A nanobody against the ribosomal silencing factor RsfS

A surface that mixes aromatic, aliphatic and acidic side chains poses a double problem: a partner must cover the nonpolar groups without leaving the polar ones cut off from water and unpaired. The site studied here, on the ribosomal silencing factor RsfS of a Rhodospirillaceae bacterium, was of this kind. All structures and outcomes below were computational predictions, and none was measured.

The target sequence was: MSEILRDAALKVLDERKAENISLIDLSSCSALTDTMIVASGGSARQLGALSGYLRDAFSKLGHKGIRIEGLPQGDWVLVDAGDVIIHLFRPEVRNYYQIEEIWDKKESV

The starting nanobody was: QVQLVESGGGLVQAGGSLRLSCAASGRTFRIYLMGWFRQAPGKERDIVAAIETRVDLTYYADSVKGRFTISRDNAKNTVYLQMNSLKPEDTAVYYCNAASIDDDTGSFYNSWGQGTQVTVSS

Modelled complex:
């Protein structure tokens, strides 16, 4: 299930031109979530649109219970599908918290 | 809005330990990151350690790895920084920070505590 959701999310993000997509394997360090995806978009509107596309893709896979947080402002949007969590950032927010360094360092080896 | 209250700073000799606490309070917010920044005189404020609250993923600046430990109390919105093997270069004002989302509007807020002084004497 998580691999199917992961692959669907990556496809949406690539097709819709999200940038700096990072995949973090959490299966060894989280009981709740197997995968975290981090991506950037150039505007709050793009982040809102991306979250809607992700929800639609997950719904087509029969996955319910998607939580989307951070709207309508859209500076940092969380899409929580349980086994897969997607963080969508404006680049300035992402750089401020050094998100790639925090979460890339937890990548499974 | 999230309110952050820090405690635990003080004066300690090199090689000593301190534990900082930061309690978050407020309504209608979800906190996604909590962490500690520090600012030495004449320096910019730099990240020290952070914790992502959905899966407790932790981050440490290279200068503190192996010496500092960030942790979170699940029963309270409280984050701790255990600071061991302190060095004079750790001397700074330490600020708690929380990145949060307002449940009602979806607005992102970057909240800061008042700061607590940590002084490490040689």
């Amino acid at each position: 299930m998580s691999e199917i959701l992961r692959d669907a999310a990556l496809k949406v993000l690539d097709e819709r031109k999200a940038e700096n997509i990072s995949l973090i394997d959490l299966s060894s360090c989280s009981a709740l979530t197997d995968t975290m995806i981090v991506a950037s978009g150039g505007s709050a509107r793009q982040l809102g649109a991306l979250s809607g596309y992700l929800r639609d893709a997950f719904s087509k896979l029969g996955h319910k219970g998607i939580r989307i947080e951070g709207l309508p402002q859209g500076d940092w949007v969380l899409v929580d599908a349980g086994d897969v969590i997607i963080h969508l950032f404006r680049p300035e927010v992402r750089n401020y918290y050094q998100i790639e360094e925090i979460w890339d360092k937890k990548e499974s080896v | 809005q999230v309110q952050l209250v820090e405690s635990g700073g003080g004066l300690v000799q090199a090689g000593g330990s301190l534990r900082l606490s930061c309690a978050a309070s407020g309504r209608t917010f979800r906190i996604y990151l909590m962490g500690w920044f520090r600012q030495a005189p004449g320096k910019e404020r730099d990240i020290v350690a952070a914790i992502e609250t959905r899966v407790d993923l932790t981050y440490y600046a290279d200068s503190v790895k192996g010496r500092f430990t960030i942790s979170r109390d699940n029963a309270k919105n409280t984050v701790y920084l255990q600071m061991n093997s302190l060095k004079p270069e750790d001397t700074a004002v330490y600020y708690c920070n929380a990145a949060s989302i307002d449940d009602d509007t979806g607005s992102f807020y970057n909240s800061w505590g008042q700061g607590t002084q940590v002084t490490v004497s040689s």

Residues were numbered sequentially along each chain, without an antibody numbering scheme. In the starting model, binder Tyr32, Leu33, Ala99, Phe108, Asn110 and Trp112 gathered around the target's aromatic Trp76, Tyr96 and Tyr97. The binder's CDR2 loop covered a mostly nonpolar patch that included target Leu26, Met36, Ile102 and Trp103. Binder Arg30 and Arg54 formed salt bridges with target Glu69 and Asp80, respectively. Each design was made from, and compared with, the best one so far, called the parent.

The first design changed binder Leu57 to Val and Phe108 to Met, and was disfavored by the calculation. In the parent, Leu57 of CDR2 rested on target Trp103, while Phe108 of CDR3 lay against target Trp76, Val93 and Tyr97. The variant could not be placed reliably, but a shorter side chain or a lost ring may have left these surfaces poorly covered.

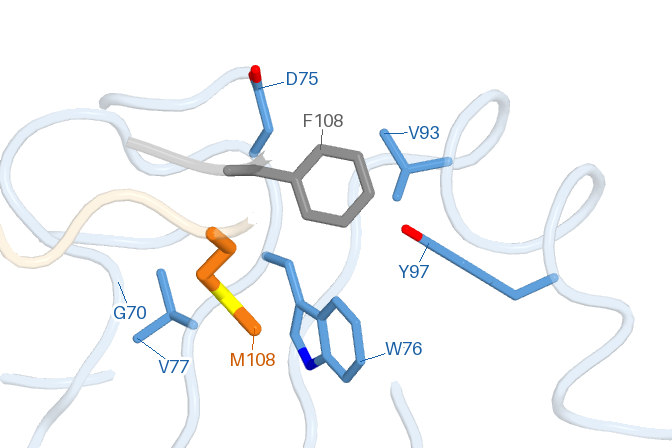
Binder Phe108 to Met near target Trp76, Val93 and Tyr97, with the old side chain gray, the new one orange and target residues blue. Each close-up shows one of several predicted models, with close polar atoms joined by dashes; a bond that most other predictions lack is treated as absent in the text.

Changing binder Tyr32 to Phe and Arg54 to Ser was also disfavored. Tyr32 in CDR1 had hydrogen bonded to target Glu69, and Arg54 in CDR2 had paired with target Asp80 while leaning on Ile85. The substitutions removed both the phenolic hydroxyl and the positive charge. No dependable binding geometry emerged, and their effects could not be separated.

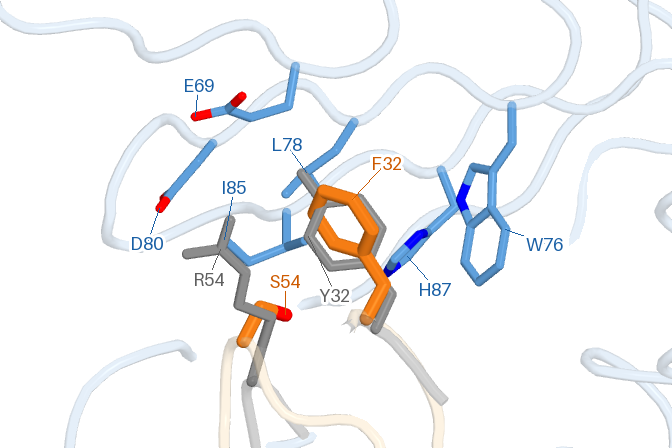
Binder Tyr32 to Phe and Arg54 to Ser, with target Glu69, Trp76, Leu78, Asp80 and Ile85.

The next design combined binder Leu57 to Asn with Ser107 to Thr, and the calculation disfavored it. Ser107 in CDR3 had only grazed target Gln73, whereas Leu57 had lain against target Trp103. An amide is harder to strip of water than a hydrocarbon, which made position 57 a plausible cause, although the model was too uncertain to confirm this.

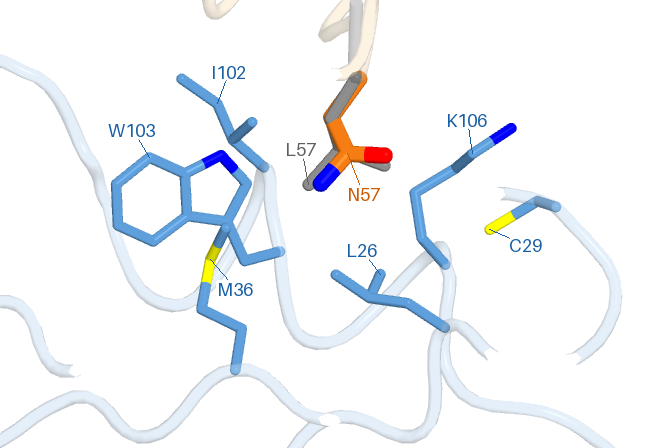
Binder Leu57 to Asn, laid onto the parent's pose, near target Leu26, Met36, Ile102 and Trp103.

Binder Tyr32 to Glu together with Leu57 to Pro was disfavored, and the starting sequence remained the parent. Again the new contacts could not be assigned. Glutamate would have replaced a ring lying on target Trp76 and Leu78 with a negative charge near target Glu69. Proline may have bent CDR2 as well as giving up the leucine's reach.

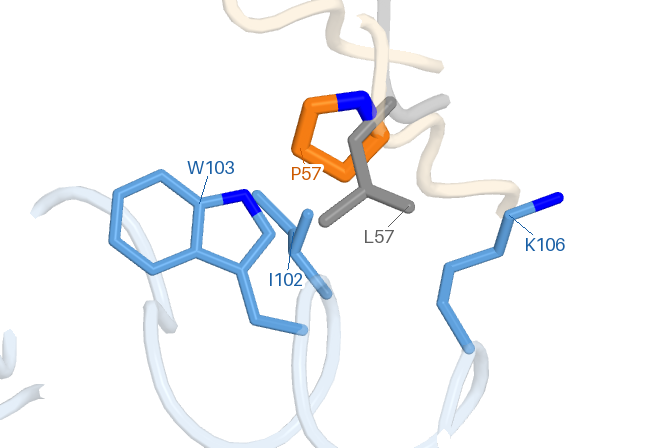
Binder Leu57 to Pro, superimposed on the parent's pose, beside target Ile102, Trp103 and Lys106.

A design with binder Arg30 to Ser and Ile101 to Val was favored by the calculation and became the parent. Position 30 in CDR1 gave up its salt bridge and now only brushed target Glu69. In CDR3, Val101 settled against target Gly70, which the isoleucine had scarcely reached. Binder Tyr32 also exchanged its hydrogen bond to the Glu69 side chain for bonds to the backbone of target Glu69 and Gly70. The smaller residues may have allowed a closer fit.

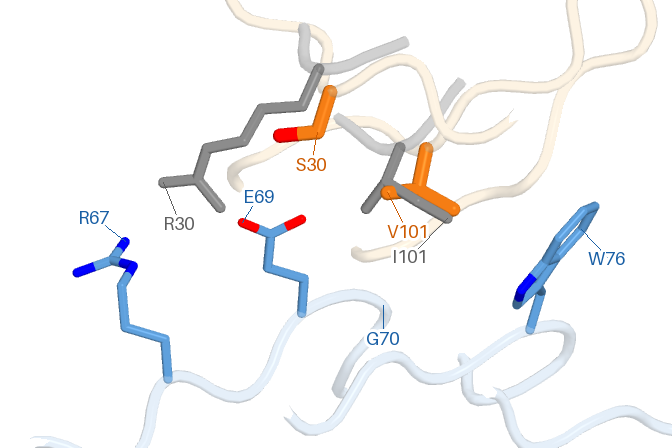
Binder Ile101 to Val and Arg30 to Ser, with target Arg67, Glu69, Gly70 and Trp76.

Binder Leu33 to Val with Asp104 to Glu was essentially neutral in the calculation, and neither was kept. In CDR1, Leu33 had touched target Tyr97 and Trp103, whereas valine touched Trp76 and Trp103, apparently a fair exchange of aromatic neighbors. Binder Asn110 also lost its packing against target Tyr97. Either acid at position 104 of CDR3 merely skirted target Leu71 and Pro72.

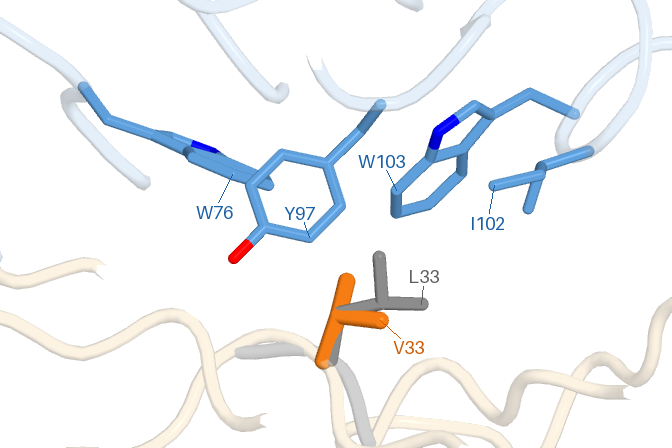
Binder Leu33 to Val among target Trp76, Tyr97, Ile102 and Trp103.

Two substitutions in the binder's CDR3, Thr105 to Ile and Gly106 to Lys, were strongly disfavored. Thr105 had made a main-chain hydrogen bond with the backbone of target Gln73, and Gly106 had lain lightly along the target loop from Gly70 to Gly74. No trustworthy complex was obtained. A long side chain in place of glycine may have held the two backbones apart.

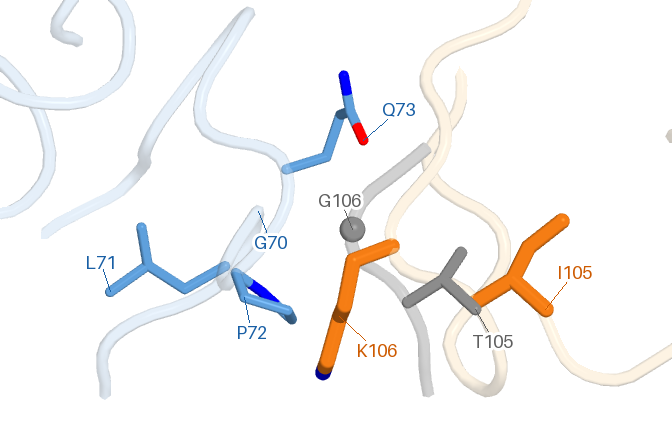
Binder Gly106 to Lys and Thr105 to Ile, laid onto the parent's pose, beside target Gly70, Leu71, Pro72 and Gln73.

When binder Leu33 to Phe, Arg54 to Met and Gly106 to Gln were combined, the calculation strongly disfavored the result. In this parent, Arg54 paired with target Glu69 and rested on Leu78 and Ile85. Methionine could not supply that charge, and the other substitutions added bulk near target Tyr97 and Trp103 and beside the Gly70 loop. With the variant's position unresolved, any of the three could have been responsible.

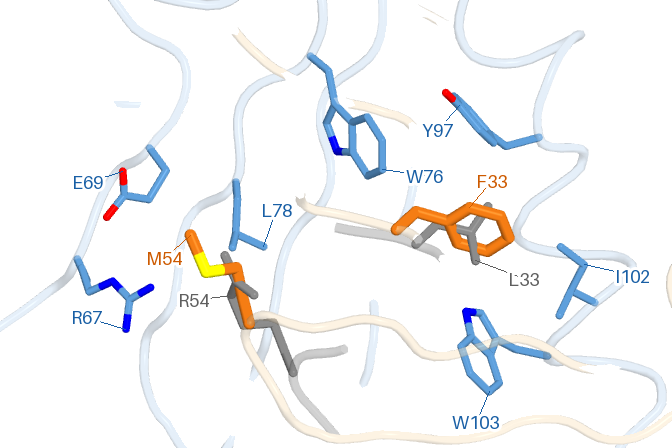
Binder Leu33 to Phe and Arg54 to Met, with target Glu69, Trp76, Leu78, Tyr97 and Trp103.

Binder Glu52 to Phe and Tyr59 to Trp, both in CDR2, were disfavored by a wide margin. Glu52 had fitted against target Met36, His87 and Trp103, hydrogen bonding to the histidine, while Tyr59 had covered target Glu101 and Ile102. The new arrangement was uncertain, but phenylalanine could not replace the polar bond, and both larger residues may have crowded the interface.

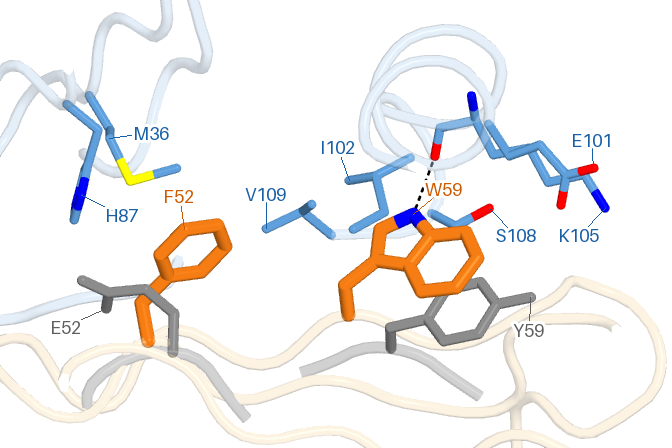
Binder Glu52 to Phe and Tyr59 to Trp, with target Met36, His87, Glu101 and Ile102.

Changing binder Tyr32 to Phe and Asn110 to Pro was favored, and both were carried forward. Phe32 lost the tyrosine's hydrogen bonds to the target backbone but still lay on Glu69, Trp76 and Leu78. Pro110 in CDR3 likewise gave up hydrogen bonds while staying against target Tyr96 and Tyr97. Meanwhile, binder Ser30 gained a hydrogen bond to target Glu69, and binder Asn97 bonded to and pressed against target Tyr97. Nonpolar contact seemed sufficient at the two substituted positions, and proline often sits well on aromatic rings. The result also suggested that Arg54 to Ser had been the liability when Phe32 was first tried, although the parents differed.

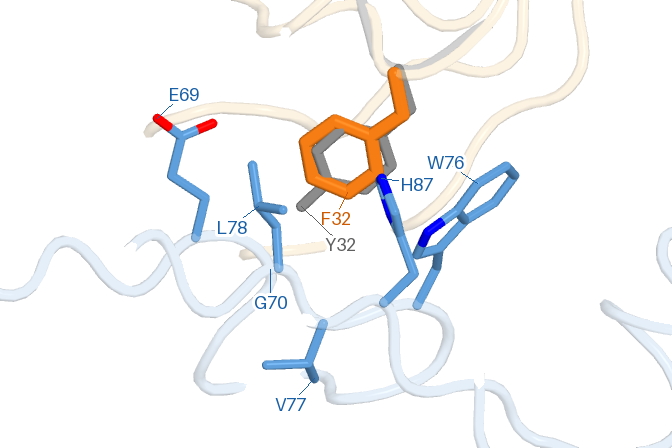
Binder Tyr32 to Phe beside target Glu69, Gly70, Trp76 and Leu78.

A design with binder Leu33 to Phe and Pro110 to Ile was disfavored. Isoleucine kept both of the proline's tyrosine neighbors, but Phe33 lost target Trp103 while retaining Trp76 and Tyr97. Target Tyr97 also lost a hydrogen bond to the backbone of binder Ala98 and its contact with binder Phe108, and binder Arg54 came near the like charge of target Arg67. Despite gains elsewhere, the bulkier pair may have shifted the binder off its best fit.

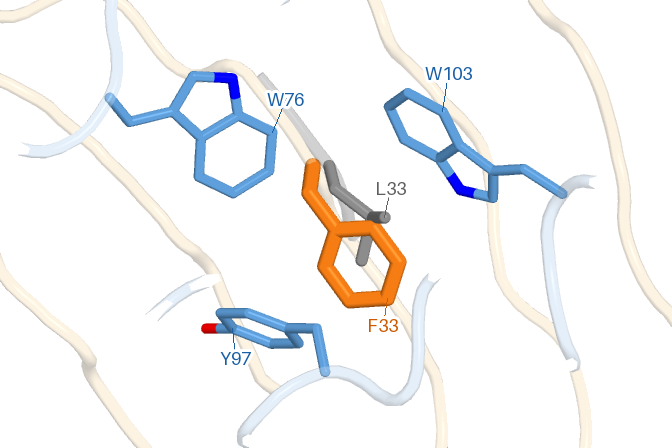
Binder Leu33 to Phe among target Trp76, Tyr97 and Trp103.

The pairing of binder Glu52 to Tyr with Phe108 to Trp was strongly disfavored by the calculation. It removed the carboxylate that bonded to target His87 and enlarged a ring already surrounded by target Asp75, Trp76, Val93 and Tyr97. Overfilling either site was a plausible cause, although the model gave no reliable contacts.

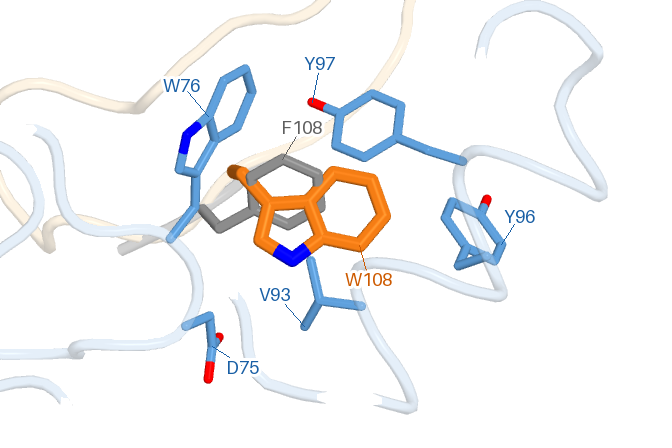
Binder Phe108 to Trp, with target Asp75, Trp76, Val93, Tyr96 and Tyr97.

Binder Arg54 to Leu with Gly106 to Tyr was also heavily disfavored, and no convincing placement was found. Leucine could have covered target Leu78, as arginine had, but could not pair with Glu69. Tyrosine put a ring where the binder ran close to the target's Gly70 loop. Every design that enlarged Gly106 had fared very poorly, though always alongside other changes.

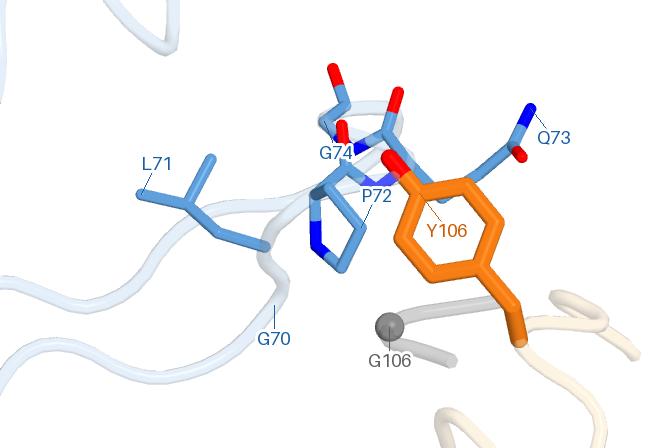
Binder Gly106 to Tyr, superimposed on the parent's pose, along target Gly70 to Gly74.

Three substitutions in the binder's CDR3, Asn97 to Thr, Ala99 to Gly and Ser107 to Arg, were strongly favored and gave the new parent. Thr97 preserved both the hydrogen bond and the packing with target Tyr97. Gly99 kept its backbone bond to that tyrosine but lost the methyl group's contacts with target Trp76 and Tyr97. Arg107 lay against target Gln73, which serine had only grazed. Framework residues Phe37 and Ile47 of the binder now reached target Tyr97 and Ile99, respectively, and binder Tyr59 gained Ile99 while losing a hydrogen bond to target Glu101. Trimming CDR3 may have let the framework approach more closely, but no single substitution could be credited.

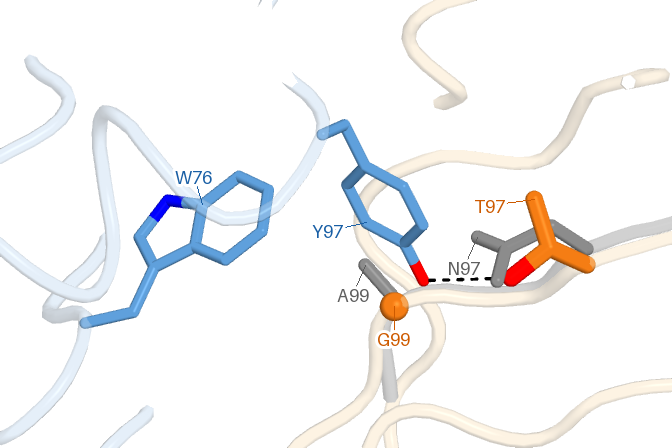
Binder Ala99 to Gly and Asn97 to Thr, with target Trp76 and Tyr97.

Binder Ile51 to Leu and Asp56 to Gly in CDR2, with Tyr109 to Lys in CDR3, made no appreciable difference to the calculation and were not retained. None of these positions touched the target consistently before or after, which probably explained the tolerance.

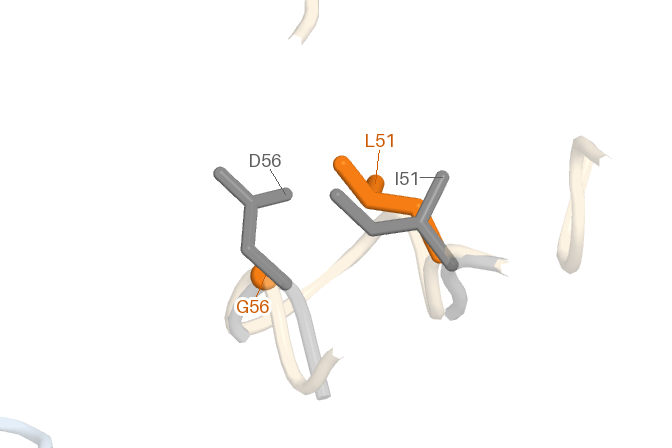
Binder Asp56 to Gly and Ile51 to Leu, with no target residue near enough to be drawn.

Changing binder Arg54 to Val and Asp56 to Gly was disfavored. Valine rested on target Leu78 and Ile85 but forfeited the salt bridge with Glu69, and binder Ile47 and Tyr59 both slipped off target Ile99. Gly56 stayed clear of the target and had just been tolerated in another combination, so the loss of arginine was the likelier cause.

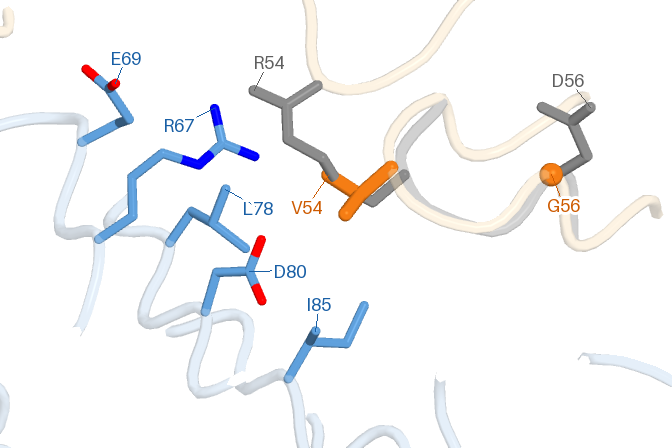
Binder Arg54 to Val and Asp56 to Gly, with target Arg67, Glu69, Leu78, Asp80 and Ile85.

The best design overall carried Arg30 to Ser, Tyr32 to Phe, Asn97 to Thr, Ala99 to Gly, Ile101 to Val, Ser107 to Arg and Asn110 to Pro. The calculation strongly favored it over the start and predicted its interface with confidence.

Its sequence was: QVQLVESGGGLVQAGGSLRLSCAASGRTFSIFLMGWFRQAPGKERDIVAAIETRVDLTYYADSVKGRFTISRDNAKNTVYLQMNSLKPEDTAVYYCTAGSVDDDTGRFYPSWGQGTQVTVSS

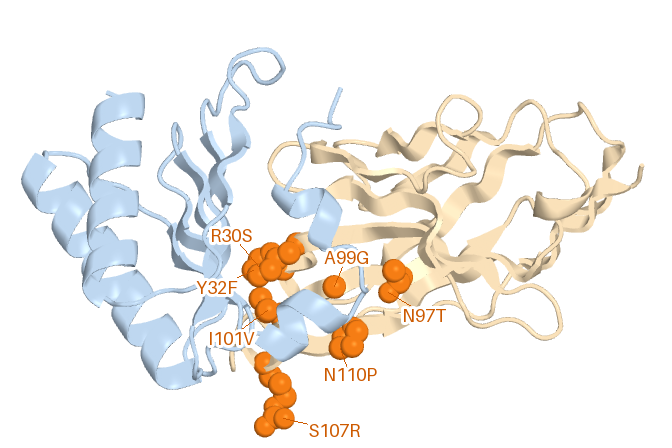
The final complex, with the target pale blue, the binder pale orange and the side chains that differ from the start as orange spheres.

The predictions favored a close, largely nonpolar cover for the target's aromatic residues: binder Phe32 on Trp76, Leu33 on Tyr97 and Trp103, Phe108 on Trp76 and Tyr96, and Pro110 on Tyr96, supported by framework Phe37 and Trp112. Binder Val55, Leu57 and Tyr59 covered the neighboring aliphatic surface. Polar side chains were retained where they had partners, with binder Glu52 at target His87, Arg54 at Glu69 and Thr97 at Tyr97. Small residues at binder positions 30, 99 and 101, and an arginine at 107 reaching target Gln73, belonged to the favored combinations.

The predictions disfavored designs that removed the charge of binder Arg54, replaced Leu57 or Phe108, put an acid at position 32 or a ring at 33 or 52, or gave Gly106 a large side chain. Because substitutions always came in groups, these preferences remained inferences. Together they pointed to a site that rewarded close approach and a few well-paired polar groups more than added bulk.